The target is the DUF370 domain-containing protein from Thermanaeromonas.

Target sequence: MYLHIGGEIVIPLREIVAILDYEKALRSPANKEFLSSKAKAPQGVKSCIVTKDNKVFYSPISSLTLARRAESFTHRYIAAENYL

Starting minibinder sequence: DENDEFLLIFIVLSDDQYVRALVVIDKDGNRSATAYLVTVDGDESIIERITASFDDNGTKLIIDVPGIATIVIDLNTFDVDIFPDNQ

Backbone model:
């Protein structure tokens, strides 16, 4: 099971820890500090995907959209949008 | 709501089970978490509300997965520790 995050980049679902809204993360001192140690985000970034190795991937796709994609791959016939 | 910070937590435990959680931090620094265990069985899923809490400093999210594990996530570093139950 893989999450497509744009630009033909895919992340194995089992590696994901968190999906952050990029602009809201920059408003959090702790999350801003965490991101400052990572590669610079390109223009147009909407979300950050943090994996178990503490790697960060940037995506032009919103965090909510990525969360929906991750859940739809794990239970396609049970829509989970009412639980977020 | 538009000024709230949120974090979407997604921890796969096995081929058949994952935890999802939403952490919300409002403009005053109040925090809450809602967590679910999702068990996939073929084309069906079982979704169970589970306990999520914060440590005393509010820097770690603690998710209790009954009969399976306790998951501790550092909300500043995103380090994940999984402590299996002895069951």
């Amino acid at each position: 099971m893989y999450l497509h995050i744009g630009g033909e980049i895919v992340i194995p679902l089992r590696e994901i820890v968190a999906i952050l809204d990029y602009e809201k993360a920059l408003r959090s001192p702790a999350n801003k500090e965490f991101l400052s140690s990572k590669a610079k985000a390109p223009q147009g970034v909407k979300s950050c995907i943090v994996t178990k190795d503490n790697k960060v991937f940037y995506s032009p796709i919103s965090s909510l959209t990525l969360a929906r994609r991750a859940e739809s791959f794990t239970h396609r016939y049970i829509a989970a949008e009412n639980y977020l | 709501d538009e000024n709230d910070e949120f974090l979407l937590i997604f921890i796969v435990l096995s081929d058949d089970q994952y935890v999802r959680a939403l952490v919300v931090i409002d403009k005053d620094g109040n925090r809450s978490a809602t967590a679910y265990l999702v068990t996939v069985d073929g084309d069906e899923s079982i979704i169970e509300r589970i306990t999520a809490s914060f440590d005393d400093n509010g820097t770690k999210l603690i998710i209790d997965v009954p009969g399976i594990a306790t998951i501790v996530i550092d909300l500043n570093t995103f380090d994940v520790d999984i402590f299996p139950d002895n069951q």

All structures and outcomes described here are computed predictions, not measurements.

## Round 1: V40N and D43W

Binder V40, in strand 3, lightly brushes target T74, while loop residue D43 has no stable target contact. Variant V40N/D43W is predicted to behave as a severely compromised binder relative to the starting design and is discarded. It cannot be placed reliably on the target. Either the polar asparagine or the bulky tryptophan could be responsible.

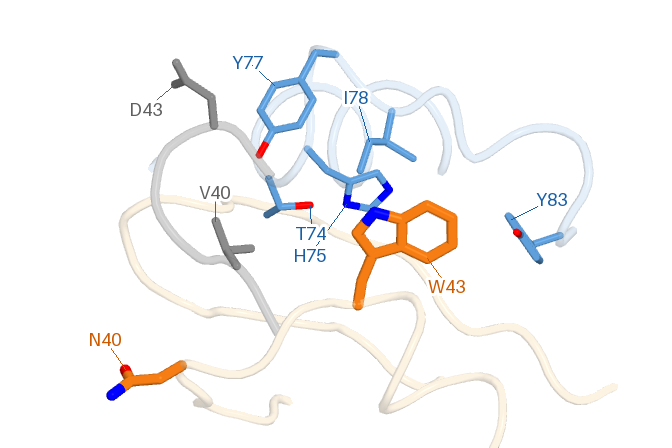
V40N and D43W overlaid on the earlier pose near target T74, H75 and Y77, with old side chains gray, new ones orange and target residues blue. Only one of the repeated predictions is pictured each time, with dashes for its possible hydrogen bonds; only those that persist from model to model count as bonds in the text.

## Round 2: I47E

Binder I47, in strand 4, rests against target Y83. The I47E variant, set against the best design so far, is a much weaker binder in the prediction and is dropped. Its binding mode is uncertain, but a charged glutamate probably makes a poor substitute for a hydrophobic side chain beside the aromatic ring.

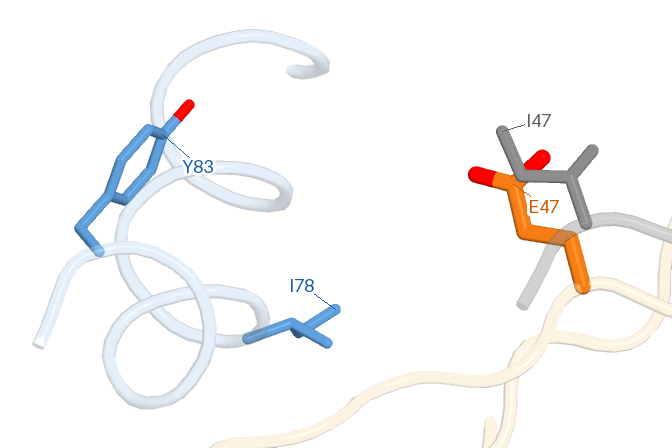
I47E with target I78 and Y83.

## Round 3: T34E and Y36F

Neither T34 nor Y36, in binder strand 3, touches the target consistently. Swapping in T34E and Y36F is expected to weaken binding, and neither is kept. No dependable complex emerges, and the original contacts do not explain the loss.

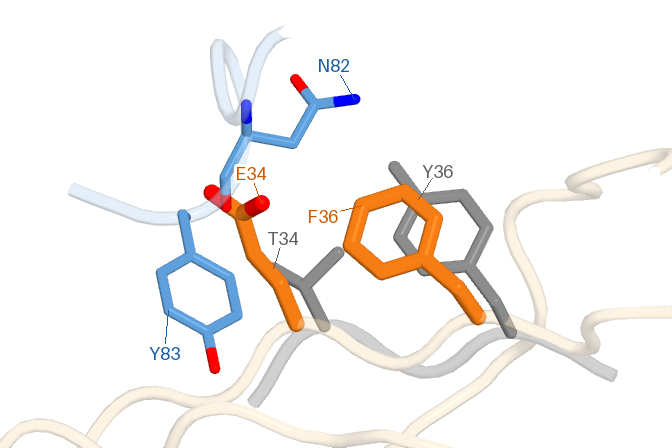
T34E and Y36F with target N82 and Y83.

## Round 4: V40A and G42A

Binder V40 grazes target T74, and G42 lies in a loop without lasting target contact. Variant V40A/G42A is modelled as a greatly compromised binder and is set aside. Its placement is unresolved. Alanine favors strands less than valine and permits fewer turn conformations than glycine, so either substitution might disturb the binder's fold.

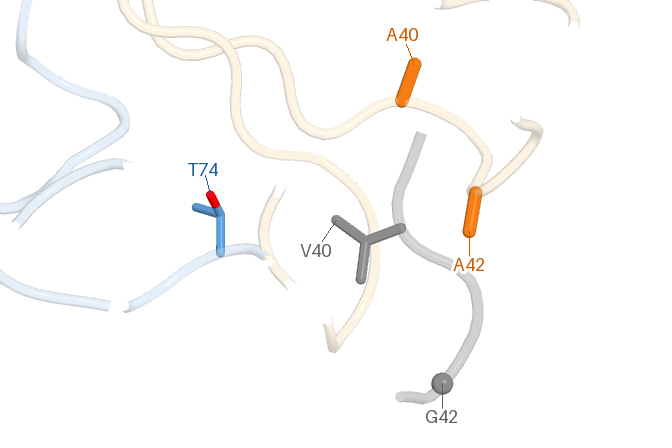
V40A and G42A superimposed on the earlier pose beside target T74.

## Round 5: R20F and D43F

Binder R20, in strand 2, lies against target E71 and forms a salt bridge with it, whereas binder D43 has no regular target partner. Compared with the best design so far, the R20F/D43F variant is predicted to bind far more weakly and is not retained. No reliable arrangement is found. Phenylalanine cannot preserve the salt bridge, a plausible cost, although its effect cannot be separated from that of D43F.

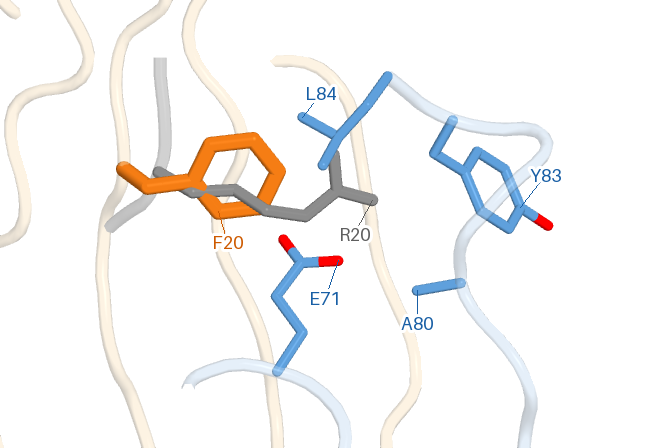
R20F overlaid on the earlier pose, with target E71, A80, Y83 and L84.

## Round 6: E44Q

Binder E44, in strand 4, makes no persistent contact with the target. Introducing E44Q is expected to leave a much weaker binder, so glutamate stays. The variant has no well-defined bound position. The substitution removes a negative charge with little change in size, and direct contacts do not account for its large effect.

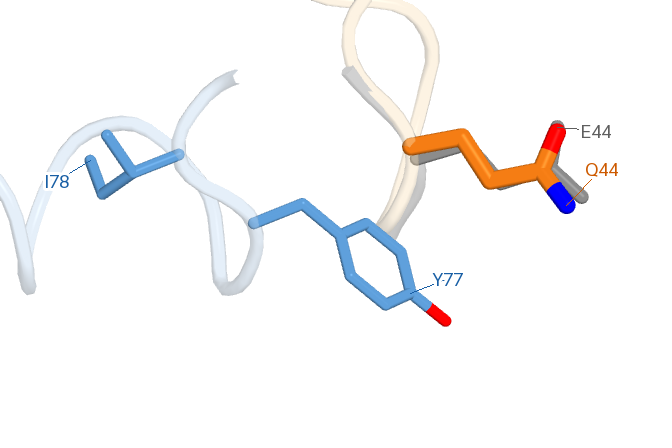
E44Q with target Y77 and I78.

## Round 7: F10H

Binder F10, in strand 1, hydrogen-bonds backbone to backbone with target V17 and sets its ring against A70 in a target helix. Variant F10H behaves in the prediction as a severely compromised binder and is rejected. Its contacts cannot be assigned with confidence. Histidine keeps a ring, but one that is probably too small or polar for this nonpolar site.

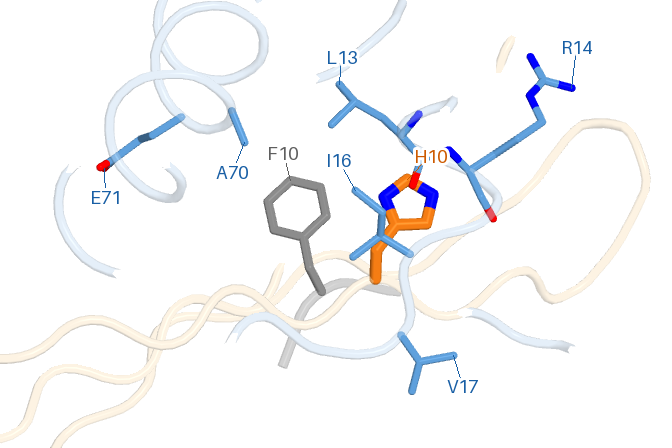
F10H with target L13, I16, V17 and A70.

## Round 8: L8A and F10V

In binder strand 1, L8 pairs with the backbone of target I19 and contacts I19 and S63, while binder F10 engages target V17 and A70. The L8A/F10V variant has far weaker predicted binding than the best design so far and is dropped. It yields no trustworthy complex. Both new residues can still form backbone hydrogen bonds, which points to lost hydrophobic bulk at one or both positions.

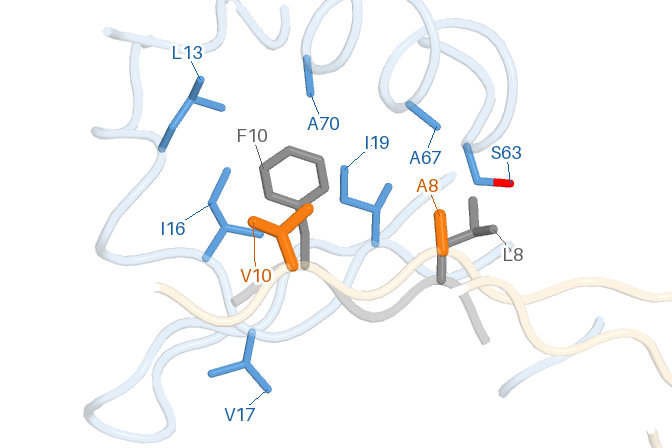
L8A and F10V with target V17, I19, S63, A67 and A70.

## Round 9: L7E

Binder L7, in strand 1, sits against L20 of a target strand. Swapping in L7E is expected to leave a weaker binder, and leucine is retained. The bound geometry is uncertain, but replacing a leucine pairing with a carboxylate beside a nonpolar group is likely to be unfavorable.

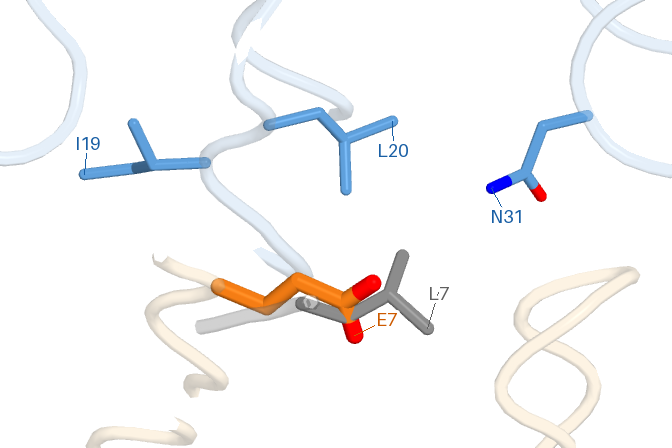
L7E with target I19, L20 and N31.

## Round 10: Y18S

Binder Y18, in strand 2, lies across the helical target residues T74 and H75. Variant Y18S is computed to be a greatly compromised binder and is discarded. It cannot be positioned reliably. Serine keeps a hydroxyl group but presumably lacks the reach and broad surface with which tyrosine covers the helix.

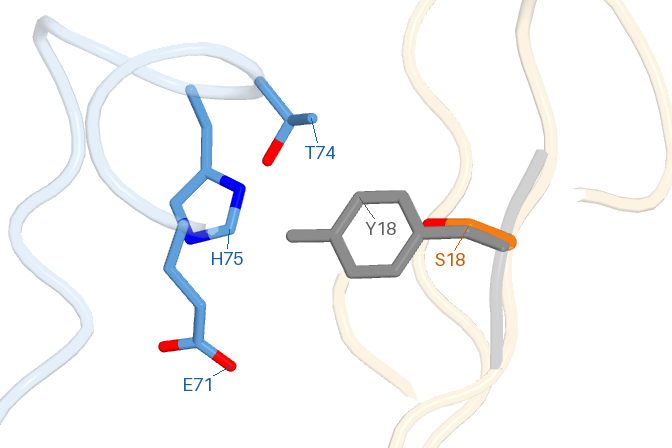
Y18S superimposed on the earlier pose, with target E71, T74 and H75.

## Round 11: D43Y

Binder loop residue D43, which has no stable target contact, is now substituted alone. Set against the best design so far, the D43Y variant is predicted to be a much weaker binder and is not kept. Its placement is unclear, and contacts offer no explanation. All three variants with an aromatic residue here fare poorly, suggesting that the loop may depend on aspartate's charge or turn preference. The losses in rounds 1 and 5 therefore need not come from V40N or R20F.

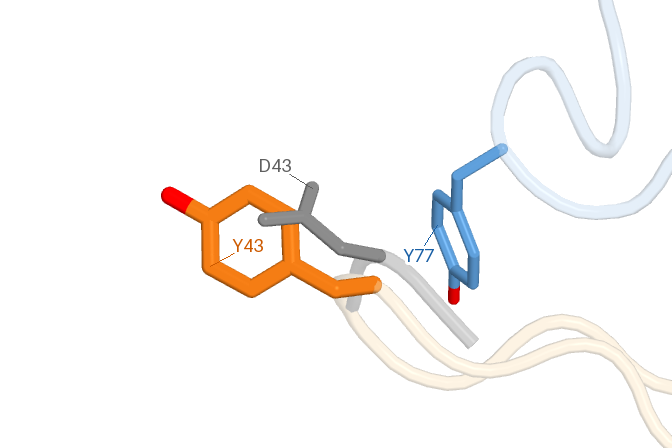
D43Y overlaid on the earlier pose, with target Y77.

## Round 12: F10T

Binder F10 combines backbone pairing to target V17 with side-chain contact to target A70. Introducing F10T is expected to weaken binding greatly, so phenylalanine remains. No convincing binding mode results. Threonine suits strands, yet fares as poorly as histidine and the valine-containing double variant, consistent with a need for a large hydrophobic side chain.

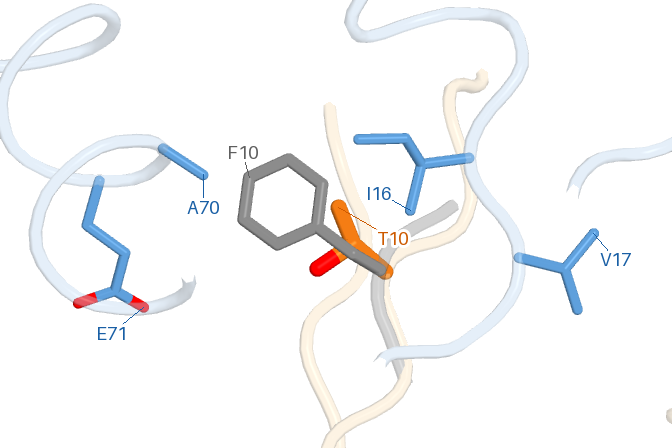
F10T placed on the earlier pose, with target I16, V17, A70 and E71.

## Round 13: S45D

Binder S45, in strand 4, has only glancing contact with target H75 and I78. Variant S45D is predicted to behave as a binder roughly equivalent to the best design so far and is not carried forward. The aspartate skims target T74, H75, R76 and I78 without forming a salt bridge to the arginine. This position may be too peripheral for either small polar residue to contribute much.

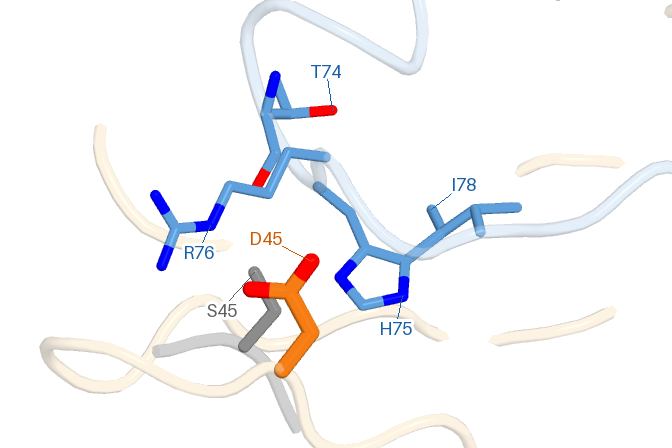
S45D with target T74, H75, R76 and I78.

## Round 14: E5F

Binder E5, in strand 1, makes marginal contact with target K24, R27 and S28. The E5F variant is modelled as a far weaker binder than the best design so far and is dropped. Its interface is unresolved. Glutamate may provide a loose attraction to the nearby lysine and arginine that phenylalanine does not replace.

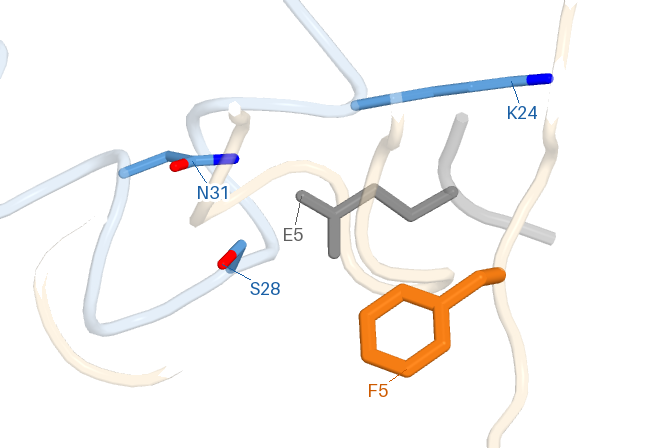
E5F overlaid on the earlier pose, with target K24, S28 and N31.

## Round 15: I73M and F78Y

Binder I73, in strand 7, just reaches target V17, while binder F78, in strand 8, nestles among target A18, L20, F34 and V50. Swapping in I73M and F78Y is expected to leave a weaker binder, and both are discarded. The complex is not modelled with confidence. A tyrosine hydroxyl may be costly to bury in this hydrophobic patch, but the flexible methionine could also contribute.

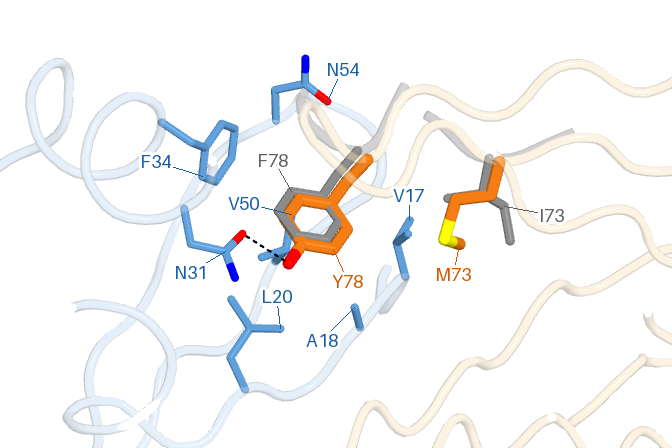
I73M and F78Y with target V17, A18, L20, F34 and V50.

## Round 16: F6R

Binder F6, in strand 1, leans against target K24. Variant F6R is predicted to behave as an improved binder and replaces the starting sequence as the best design so far. The arginine lies close to the like charge of target K24, and binder E2 gains a backbone hydrogen bond to that lysine. Neighboring positive charges would ordinarily repel, so the arginine's own contact does not explain the gain. The new hydrogen bond, or a polar side chain in a possibly exposed position, may outweigh the repulsion.

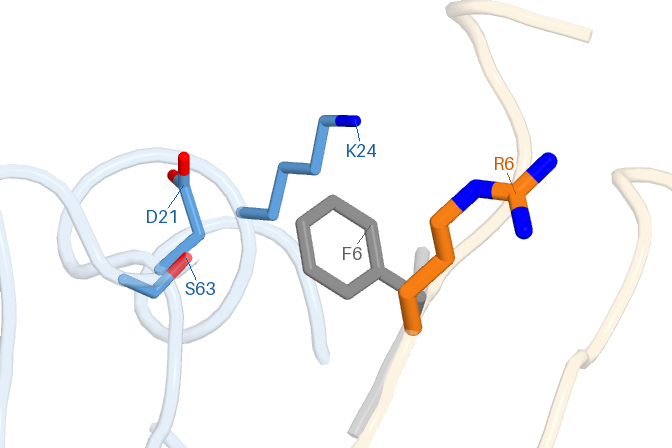
F6R with target D21, K24 and S63.

## Round 17: V12I and E48D

Binder V12, in strand 1, fits against target L13 and R14, and binder E48, in strand 4, has no sustained target contact. Set against the best design so far, which carries F6R, the V12I/E48D variant is predicted to bind much more weakly and is rejected. It has no dependable bound orientation. Isoleucine might crowd the target helix, or aspartate might destabilize the binder strand, and this round cannot distinguish the two.

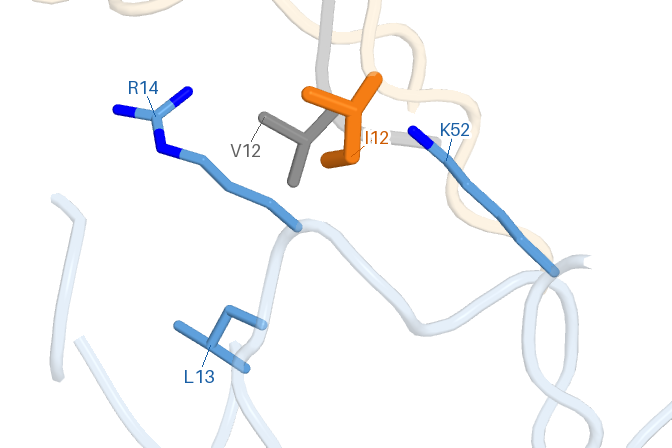
V12I with target L13, R14 and K52.

## Round 18: L8F and I73L

In the F6R design, binder L8 contacts target I19 through both its side chain and a backbone hydrogen bond, and binder I73 grazes target V17. Swapping in L8F and I73L is expected to leave a far stronger binder, and both are kept. Binder F8 preserves the backbone bond to target I19 while its ring lies against target S63, L64 and A67. Binder L73 still only brushes target V17. Elsewhere, binder I9 gains contact with target A18, and binder I11 loses its contact with target V17. Broader coverage of the target helix by the ring is a plausible cause, although neither substitution is tested alone.

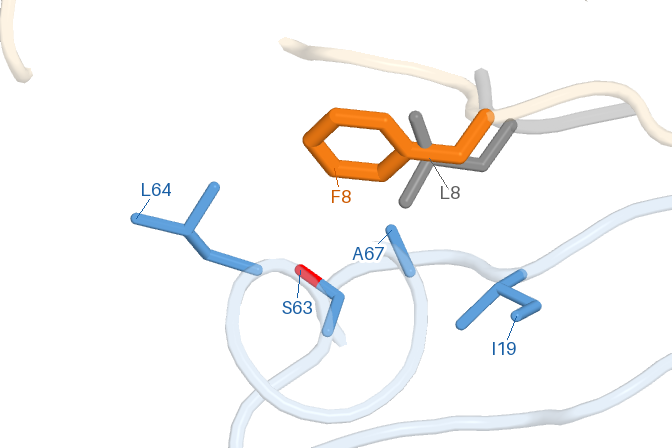
L8F with target I19, S63, L64 and A67.

## Final design and target preferences

The best design overall carries F6R, L8F and I73L. It is predicted to bind far better than the starting design, through a confidently modelled interface.

Final sequence: DENDERLFIFIVLSDDQYVRALVVIDKDGNRSATAYLVTVDGDESIIERITASFDDNGTKLIIDVPGIATIVLDLNTFDVDIFPDNQ

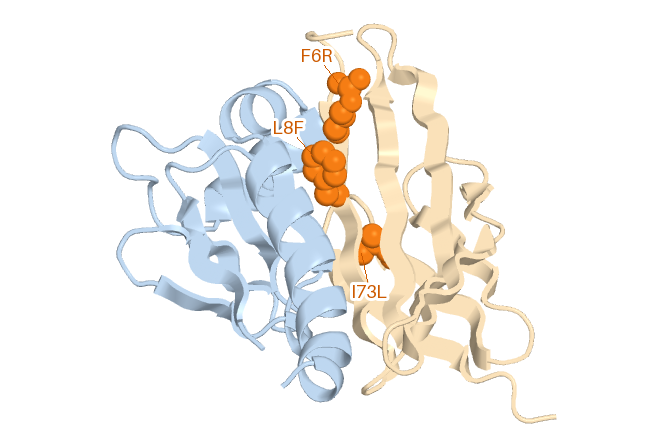
The whole final complex, with the target pale blue, the binder pale orange and the side chains changed by F6R, L8F and I73L as orange spheres.

The predictions favor a binder whose first strand pairs, through positions 8 and 10, with the backbone of target I19 and V17. Large hydrophobic side chains suit both positions: binder F8 covers target S63, L64 and A67, and binder F10 meets target I19, A67, A70 and E71. Binder L7, I9 and V12 add aliphatic contacts with target L20, A18 and R14, respectively. Position 6 does better with arginine than phenylalanine, despite nearby target K24.

Around this strand, the favored design keeps aromatic Y18 against target T74, positively charged R20 paired with target E71, and F78 in the nonpolar patch of target A18, L20, F34 and V50. Support for R20 and F78 is less direct, since each is changed only alongside another residue. Binder V80 contacts target V17, and hydrogen bonds to target K24, N31 and N54 complete the modelled interface.

The predictions disfavor smaller or polar residues at binder position 10, serine at 18, glutamate in place of hydrophobic L7 or I47, and aromatic replacements for acidic E5 or D43. They also favor leaving the binder segment from V40 to E44 intact, even though it makes little contact with the target.